# Exploring a minibinder for a Salinisphaera small heat shock protein

The target is a molecular chaperone, a small heat shock protein from Salinisphaera.

Target sequence: MADNRKTPKPRHNPFRGFLDVMSEMSRAQEQWMKGGGKVSGSGRTHAGAYVPPADIFAIGQDLIVRCEVPGVRSEDVSVTVASSVLTISGRRSSELNEDEVLYYTRERVYGEFRRAMILPNGVDESDINATVRNGLLEIRVSGGAAAKPHAISVVDQNED

Starting binder sequence: SEDLRRRIQLRRDHLAEAQGKMAETERQMKTAGGKRREELRELYLDLEDIARQVREVIAMLEAMLAAAEQ

In silico complex, binder last:
């Protein structure tokens, strides 16, 4: 019996467009690099803030964002929603005096961080809860993964 | 291939969505002042970052499509 290699199945994703972009970016970068192409740098935001790694997934009707913020306290993180854009921002401070350090390997990223994504319309601040524990920021968007009809009824009438 | 074309079109739709939100944010900034205007400016810049990421994906997909059609 030949074992088939299944392609990863797409997860249901209420942020289909945005999550597809991030997943597509990873796949495209991998495919492009296999063909000898080069990819741009680490993905910095405006003002040079770094983008913390995150997983985005659904549990039931809720959308969950888990973002790596090691060493960051809850008071140093801001989570906001405006016009359907969820923004995570903050600052990750190094405890080391950089003037006295000789690095042999330097892979950890410090400084201001920021990550933004577009949410489905209709999500407001009351639907969102955020916690930080053990360097992991978890944002739960209540109802953010609910299946909503995509089709919108078009009324061919004058209003008012 | 048709798969790449579908993926490119989807990302163009996402780019249009981000650009639409940018235009709306810019309009709101015209009537806002103080702290609210600064909040809207940060939102605009976040949308710009998203749009840039989408454009990068589109560019990579278009390069792959061009290579596949050679």
């Amino acid at each position: 019996m030949a074992d088939n290699r299944k392609t990863p199945k797409p997860r249901h994703n209420p942020f289909r467009g945005f999550l597809d972009v991030m997943s597509e970016m990873s796949r495209a970068q991998e495919q492009w690099m296999k063909g000898g192409g080069k990819v741009s740098g680490s993905g910095r935001t405006h003002a040079g803030a770094y983008v913390p790694p995150a997983d985005i997934f659904a549990i039931g009707q809720d959308l969950i964002v888990r973002c790596e913020v090691p060493g960051v306290r809850s008071e140093d993180v801001s989570v906001t929603v405006a016009s359907s854009v969820l923004t995570i921002s903050g600052r990750r401070s190094s405890e080391l005096n950089e003037d006295e350090v000789l690095y042999y390997t330097r892979e950890r990223v410090y400084g201001e961080f920021r990550r933004a994504m577009i949410l489905p319309n209709g999500v407001d601040e009351s639907d969102i809860n955020a916690t930080v524990r053990n360097g992991l920021l978890e944002i739960r968007v209540s109802g953010g993964a609910a299946a909503k009809p995509h089709a919108i009824s078009v009324v061919d009438q004058n209003e008012d | 291939s048709e798969d790449l074309r579908r993926r490119i079109q989807l990302r163009r739709d996402h780019l249009a969505e981000a650009q639409g939100k940018m235009a709306e944010t810019e309009r709101q900034m015209k009537t806002a002042g103080g702290k609210r205007r600064e909040e809207l400016r940060e939102l605009y810049l976040d949308l710009e970052d998203i749009a840039r990421q989408v454009r990068e994906v589109i560019a990579m997909l278009e390069a792959m499509l061009a290579a596949a059609e050679q």

All structures and binding effects described here are computational predictions, not experimental measurements.

## Variant 1: L45V + V57E

The predicted binding outlook for L45V + V57E is neutral, so the starting design remains the template. Both positions lie in the binder's second helix. Valine at 45 still rests against the target's loop residue H46. V57 lies against the target's helical E24 and M25, whereas glutamate only grazes M25. The binder shifts, losing some contacts and bringing its H14 against the target's I118, which may compensate.

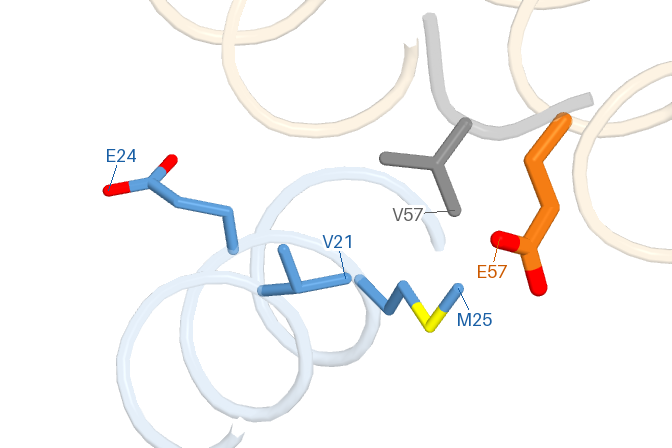
V57E near target V21, E24 and M25, with the old side chain gray, the new one orange and target residues blue. Here and below, any dashes link polar atoms that lie close in one sampled model; the description keeps to bonds found in a majority of the models.

## Variant 2: R52K + L61R

R52K + L61R is predicted to make the binder bind no differently, and the template stays. Lysine at 52 loses arginine's hydrogen bond to the backbone of the target's R44. Position 61, previously without a lasting contact, gains a salt bridge to the target's E24 but also approaches its like-charged R27. These effects may cancel.

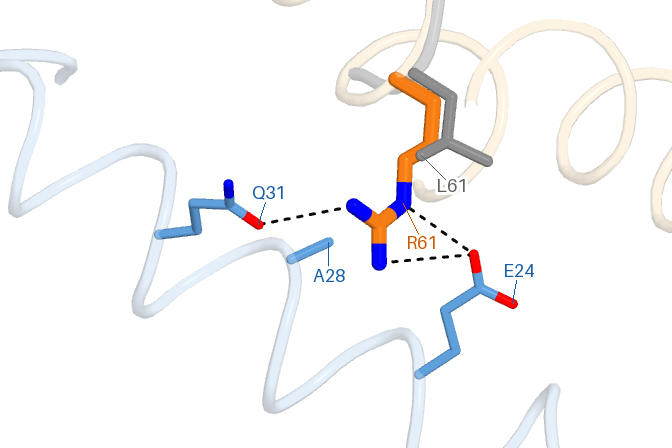
L61R with target E24, A28 and Q31.

## Variant 3: L47W + R52E

Our model suggests that L47W + R52E hinders recognition of the target, so neither replacement is kept. The template's L47, in the second helix, sits against the target's hydrophobic strand residues V85 and I118, while R52 bonds to the backbone of the target's R44. Tryptophan may be too bulky, and glutamate cannot donate that hydrogen bond. The variant has no reliably modelled placement, so both explanations are tentative.

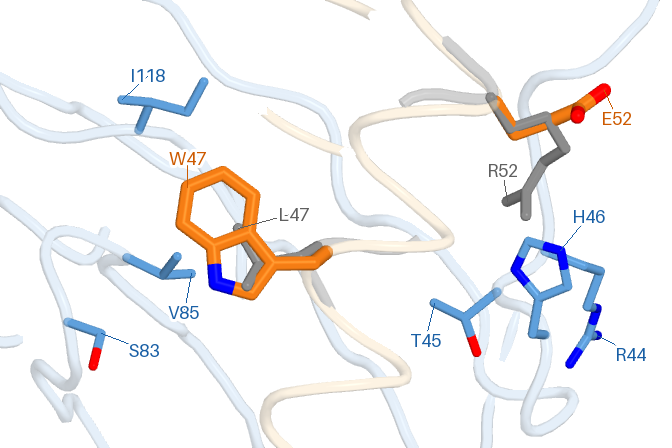
L47W + R52E with target R44, H46, V85 and I118.

## Variant 4: K21Q + L47F

With K21Q + L47F, the binder is expected to bind less avidly, and the template is unchanged. In the template, K21 of the first helix and L47 both touch the target's I118. The variant cannot be positioned with confidence. A second aromatic at 47 hints that rigid rings fit poorly there, although shortening and neutralizing K21 could also matter.

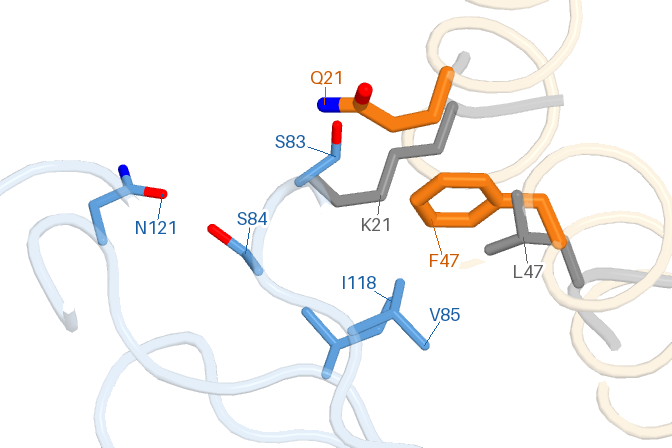
K21Q + L47F with target S83, V85 and I118.

## Variant 5: I50V + M64I

The computed binding outlook for I50V + M64I is negative, and the pair is dropped. In the template's second helix, I50 covers the target's strand residues A116 and I118, and M64 reaches its helical Q31 and W32. Both replacements stay hydrophobic but offer less bulk or reach, which may loosen the fit. No dependable arrangement of the complex emerges to confirm this.

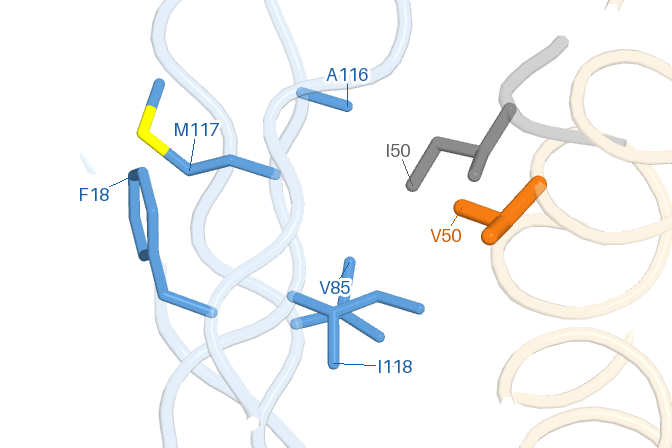
I50V with target V85, A116, M117 and I118.

## Variant 6: Q53L + L61K

Q53L + L61K is predicted to make the binder bind far better, and this variant becomes the template. Q53, in the second helix, touches the target's M25, while leucine there engages both V21 and M25. Trading a polar amide for a hydrocarbon plausibly suits this oily face of the target's helix. K61 only brushes the target's Q31, so the contacts point toward L53, but neither replacement is tested alone.

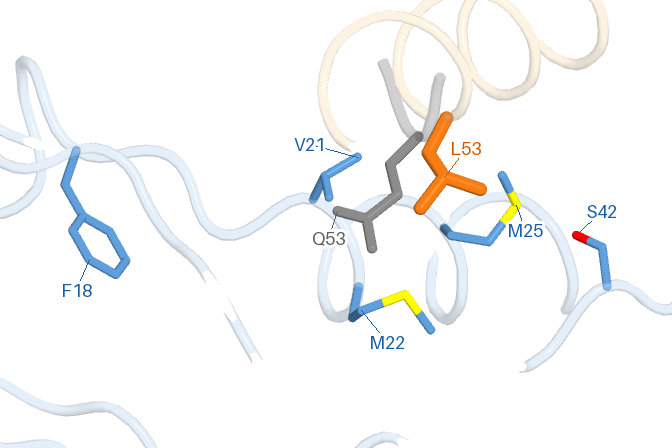
Q53L with target V21, M22 and M25.

## Variant 7: E56H + V57T

Our model suggests that E56H + V57T severely hinders recognition, so the template stands. E56 lies against the target's M25, whereas histidine finds no lasting partner. Threonine at 57 trades valine's contacts with the target's E24 and M25 for glancing ones with V21 and M25. Thinner coverage of this helix may be responsible, though polarity at 57 is an incomplete explanation, since variant 1 tolerates glutamate there.

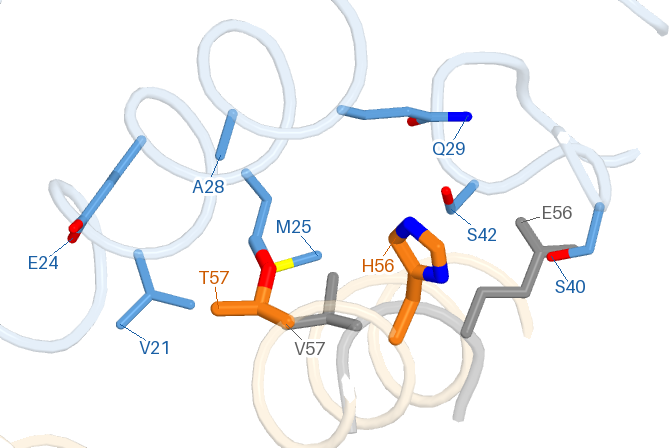
E56H + V57T with target V21, E24, M25 and A28.

## Variant 8: R11F + I50M

With R11F + I50M, the modelled binder may well bind less avidly, and neither change is carried forward. Phenylalanine at 11, in the first helix, touches the target's V21 and E24 but gives up arginine's salt bridge to E24. Methionine at 50 keeps the target's A116 and I118 and exchanges V21 for M117. The binder shifts, its R7 forms new salt bridges, and its L53 and V54 leave the target's V21. The contacts do not single out a cause.

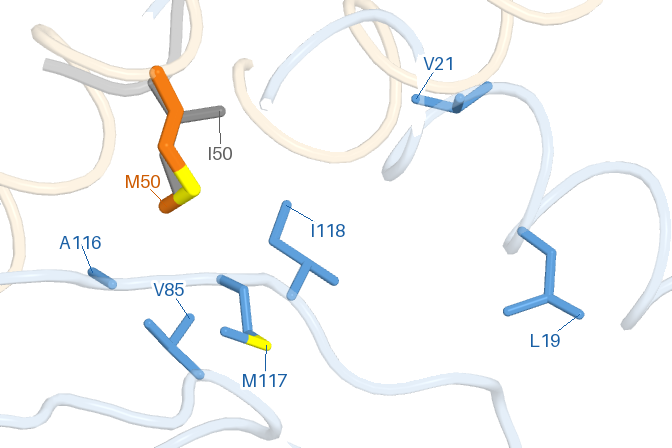
I50M with target V21, A116, M117 and I118.

## Variant 9: I50T + K61F

The predicted binding outlook for I50T + K61F is strongly negative, leaving the template in place. I50 nestles among the target's V21, A116 and I118, where a smaller side chain bearing a hydroxyl probably fits poorly. Phenylalanine at 61 replaces a lysine that makes only slight contact with the target's Q31. The variant's binding geometry is too uncertain to show new contacts.

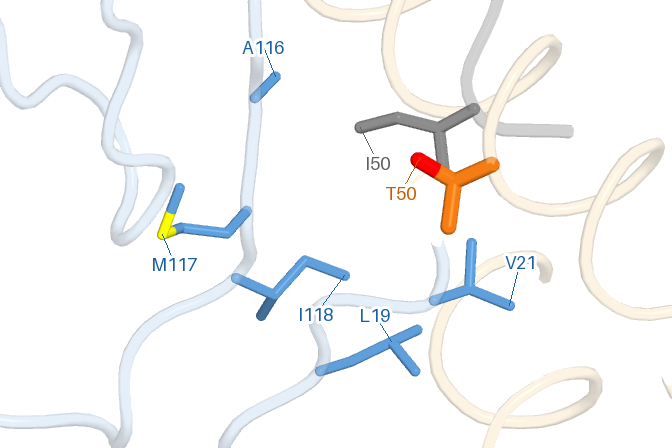
I50T with target V21, A116 and I118.

## Variant 10: L47Q + E56S

L47Q + E56S is predicted to make the binder bind much worse, and it is set aside. In the template, L47 meets the target's V85 and E56 meets its M25. Glutamine brings a polar group to a hydrophobic spot, and serine is probably too short to reach the methionine. Either could contribute, as the model finds no trustworthy placement for this variant.

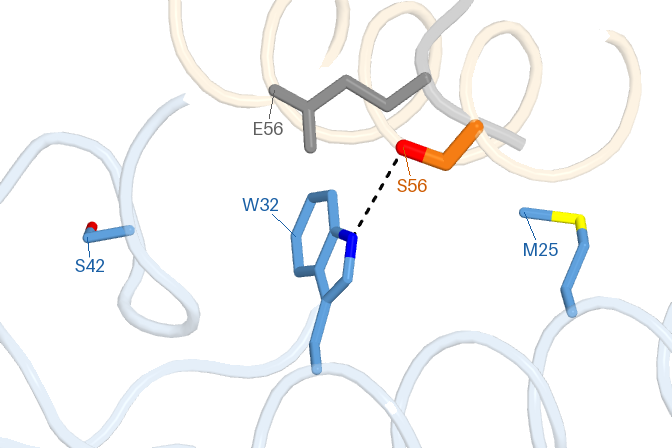
E56S with target M25, W32 and S42.

## Variant 11: L43R + L53W

Our model suggests that L43R + L53W greatly hinders recognition, so both leucines stay. L43, in the second helix, touches the target's A82 and V85, while arginine keeps only A82. Tryptophan at 53 retains the target's V21 and M25, adds M22 and T45, and hydrogen bonds to the backbone of S42. Extra contacts evidently guarantee nothing: the large ring may fit awkwardly, or arginine's charge may be costly beside a nonpolar patch.

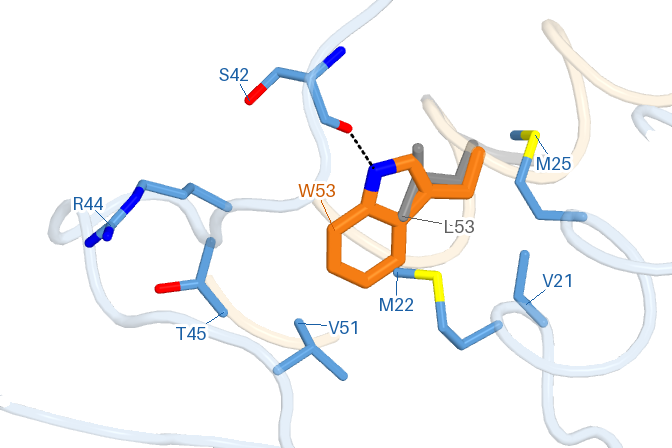
L53W with target V21, M22, M25, S42 and T45.

## Variant 12: R11L + E56F

With R11L + E56F, the binder is expected to bind far more avidly, and this variant becomes the template. Position 56 leaves the target's M25 and lays an aromatic ring against A28 and W32, a plausible source of hydrophobic burial. L11 only skims the target's V21 and E24, losing arginine's salt bridge.

The binder also shifts. Its R6 and R7 pair with the target's D20 and E24, respectively, and its L10 meets G17. Its L53 leaves the target's V21 and now spans M25, A28, Q29 and W32. The credit belongs to the pair and perhaps to this repositioning.

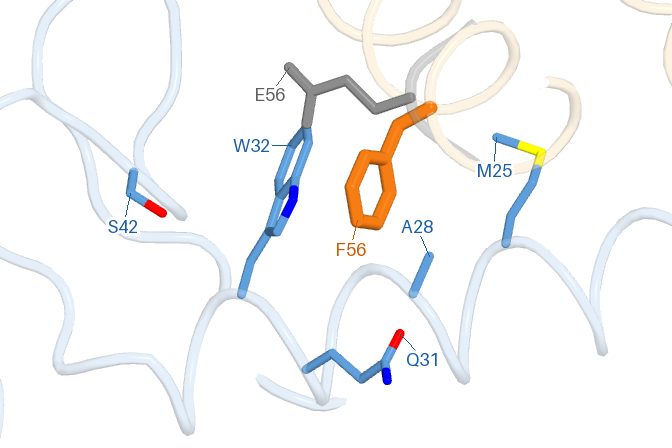
E56F with target M25, A28 and W32.

## Variant 13: A18N + E42A

The computed binding outlook for A18N + E42A is strongly negative, and the template is retained. Asparagine at 18, in the first helix, makes fuller contact with the target's I118 than alanine does, but presents an amide to a hydrocarbon. E42, in the second helix, hydrogen bonds to the target's H46 and forms a salt bridge with R114. Alanine can do neither, which probably removes a polar anchor.

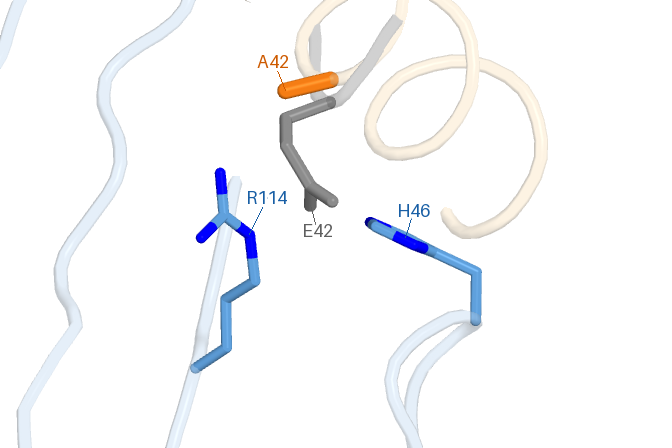
E42A with target H46 and R114.

## Variant 14: L43M + L53Y

L43M + L53Y is predicted to make the binder bind worse, so it is not adopted. Methionine at 43 keeps the target's V85 and adds A82 and S83. Tyrosine at 53 holds only the target's M25, giving up A28, Q29 and W32, and the binder's F56 also loses A28. As in variant 11, a large aromatic at 53 may suit this helix less well than leucine.

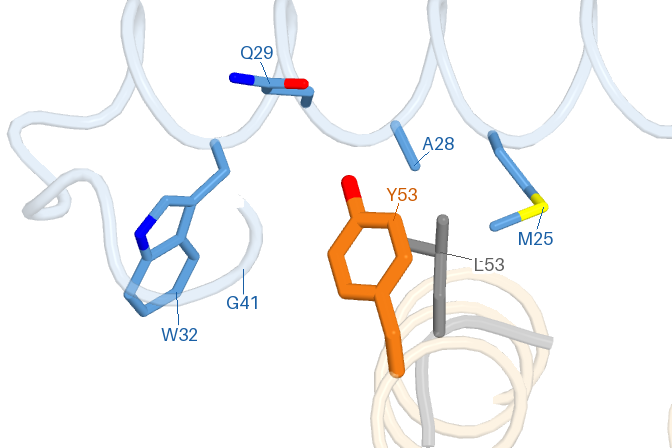
L53Y with target M25, A28, Q29 and W32.

## Variant 15: E17Q + L53D

Our model suggests that E17Q + L53D sharply hinders recognition, and the template holds. Glutamine at 17, in the first helix, has a fainter contact with the target's I118 than glutamate does. Aspartate at 53 retains only M25 among leucine's target partners. A short, charged side chain is costly to shield from water and offers little nonpolar surface, making it the likelier cause.

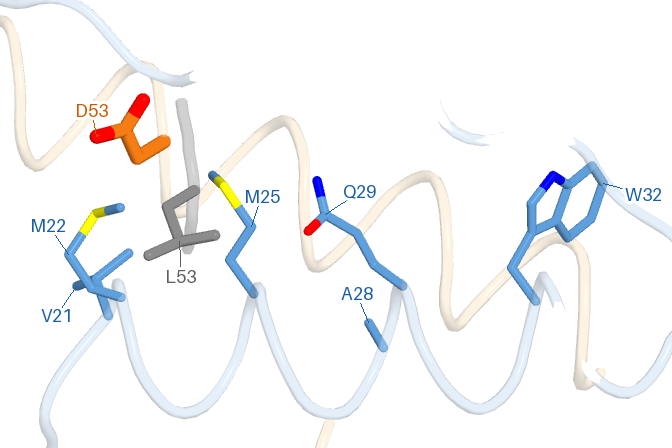
L53D with target M25, A28, Q29 and W32.

## Variant 16: L47A + R52N

With L47A + R52N, the modelled binder may well bind less avidly, so the pair is discarded. Alanine at 47 no longer reaches the target's V85 and I118. Asparagine at 52 loses the backbone hydrogen bond to the target's R44 and merely brushes W32. Because variant 2 loses that bond with little net effect, the missing leucine is the more probable explanation.

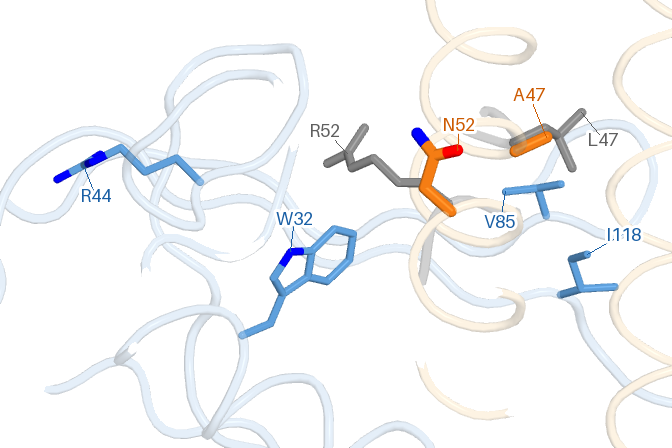
L47A + R52N with target W32, R44, V85 and I118.

## Variant 17: E42V + L47Q

The predicted binding outlook for E42V + L47Q is strongly negative, and the template is kept. Valine at 42 forfeits the hydrogen bond to the target's H46 and the salt bridge to R114. Glutamine at 47 only grazes the target's S83 and V85, and leaves I118. The pair appears mismatched at both sites, with a nonpolar group facing a charge and a polar group facing hydrocarbons.

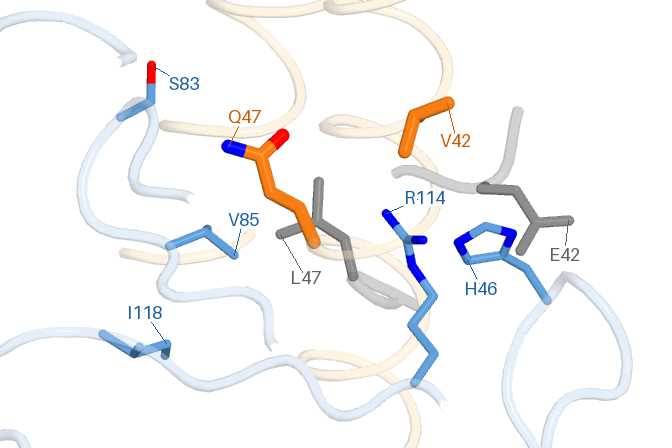
E42V + L47Q with target H46, V85, R114 and I118.

## The final design

The best design is variant 12, which carries R11L + Q53L + E56F + L61K. It is predicted to bind far better than the starting design, and its interface is modelled with confidence.

Final binder sequence: SEDLRRRIQLLRDHLAEAQGKMAETERQMKTAGGKRREELRELYLDLEDIARLVRFVIAMKEAMLAAAEQ

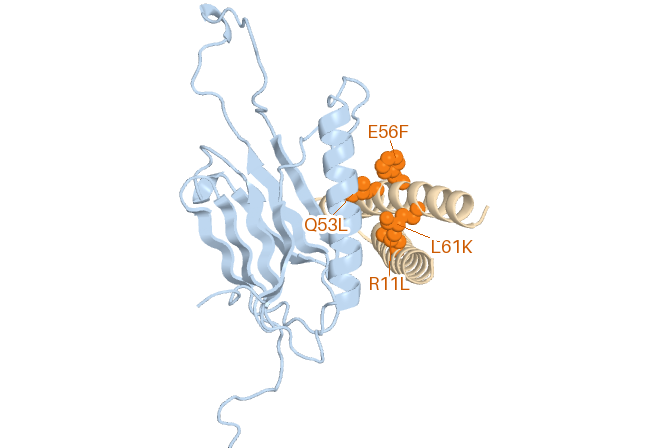
The whole final complex, with the target pale blue, the binder pale orange and side chains that differ from the start as orange spheres.

## What this target wants from a binder

The predictions favor a second helix that covers two hydrophobic regions. Against the target's strand residues V85, A116 and I118, they favor the binder's L43, L47 and I50. Every variant that changes one of these fares worse, even when the replacement is hydrophobic. Against the target's helical M25, A28 and W32, they favor leucine at 53 and phenylalanine at 56.

Polar contacts flank these regions. The binder's E42 and D46 pair with the target's R114, and its E42 and D49 hydrogen bond to H46. Its R6, R7 and K61 complement the target's acidic D20 and E24. Of these binder residues, E42 has the clearest support, while R6, R7, D46 and D49 are never varied. The binder's R52 hydrogen bond and R11 salt bridge appear dispensable.

The predictions argue against aromatic, polar or tiny side chains at binder position 47, replacing I50, large rings or aspartate at 53, histidine or serine at 56, and removing the acid at 42. Since replacements always come in pairs, each preference is an inference.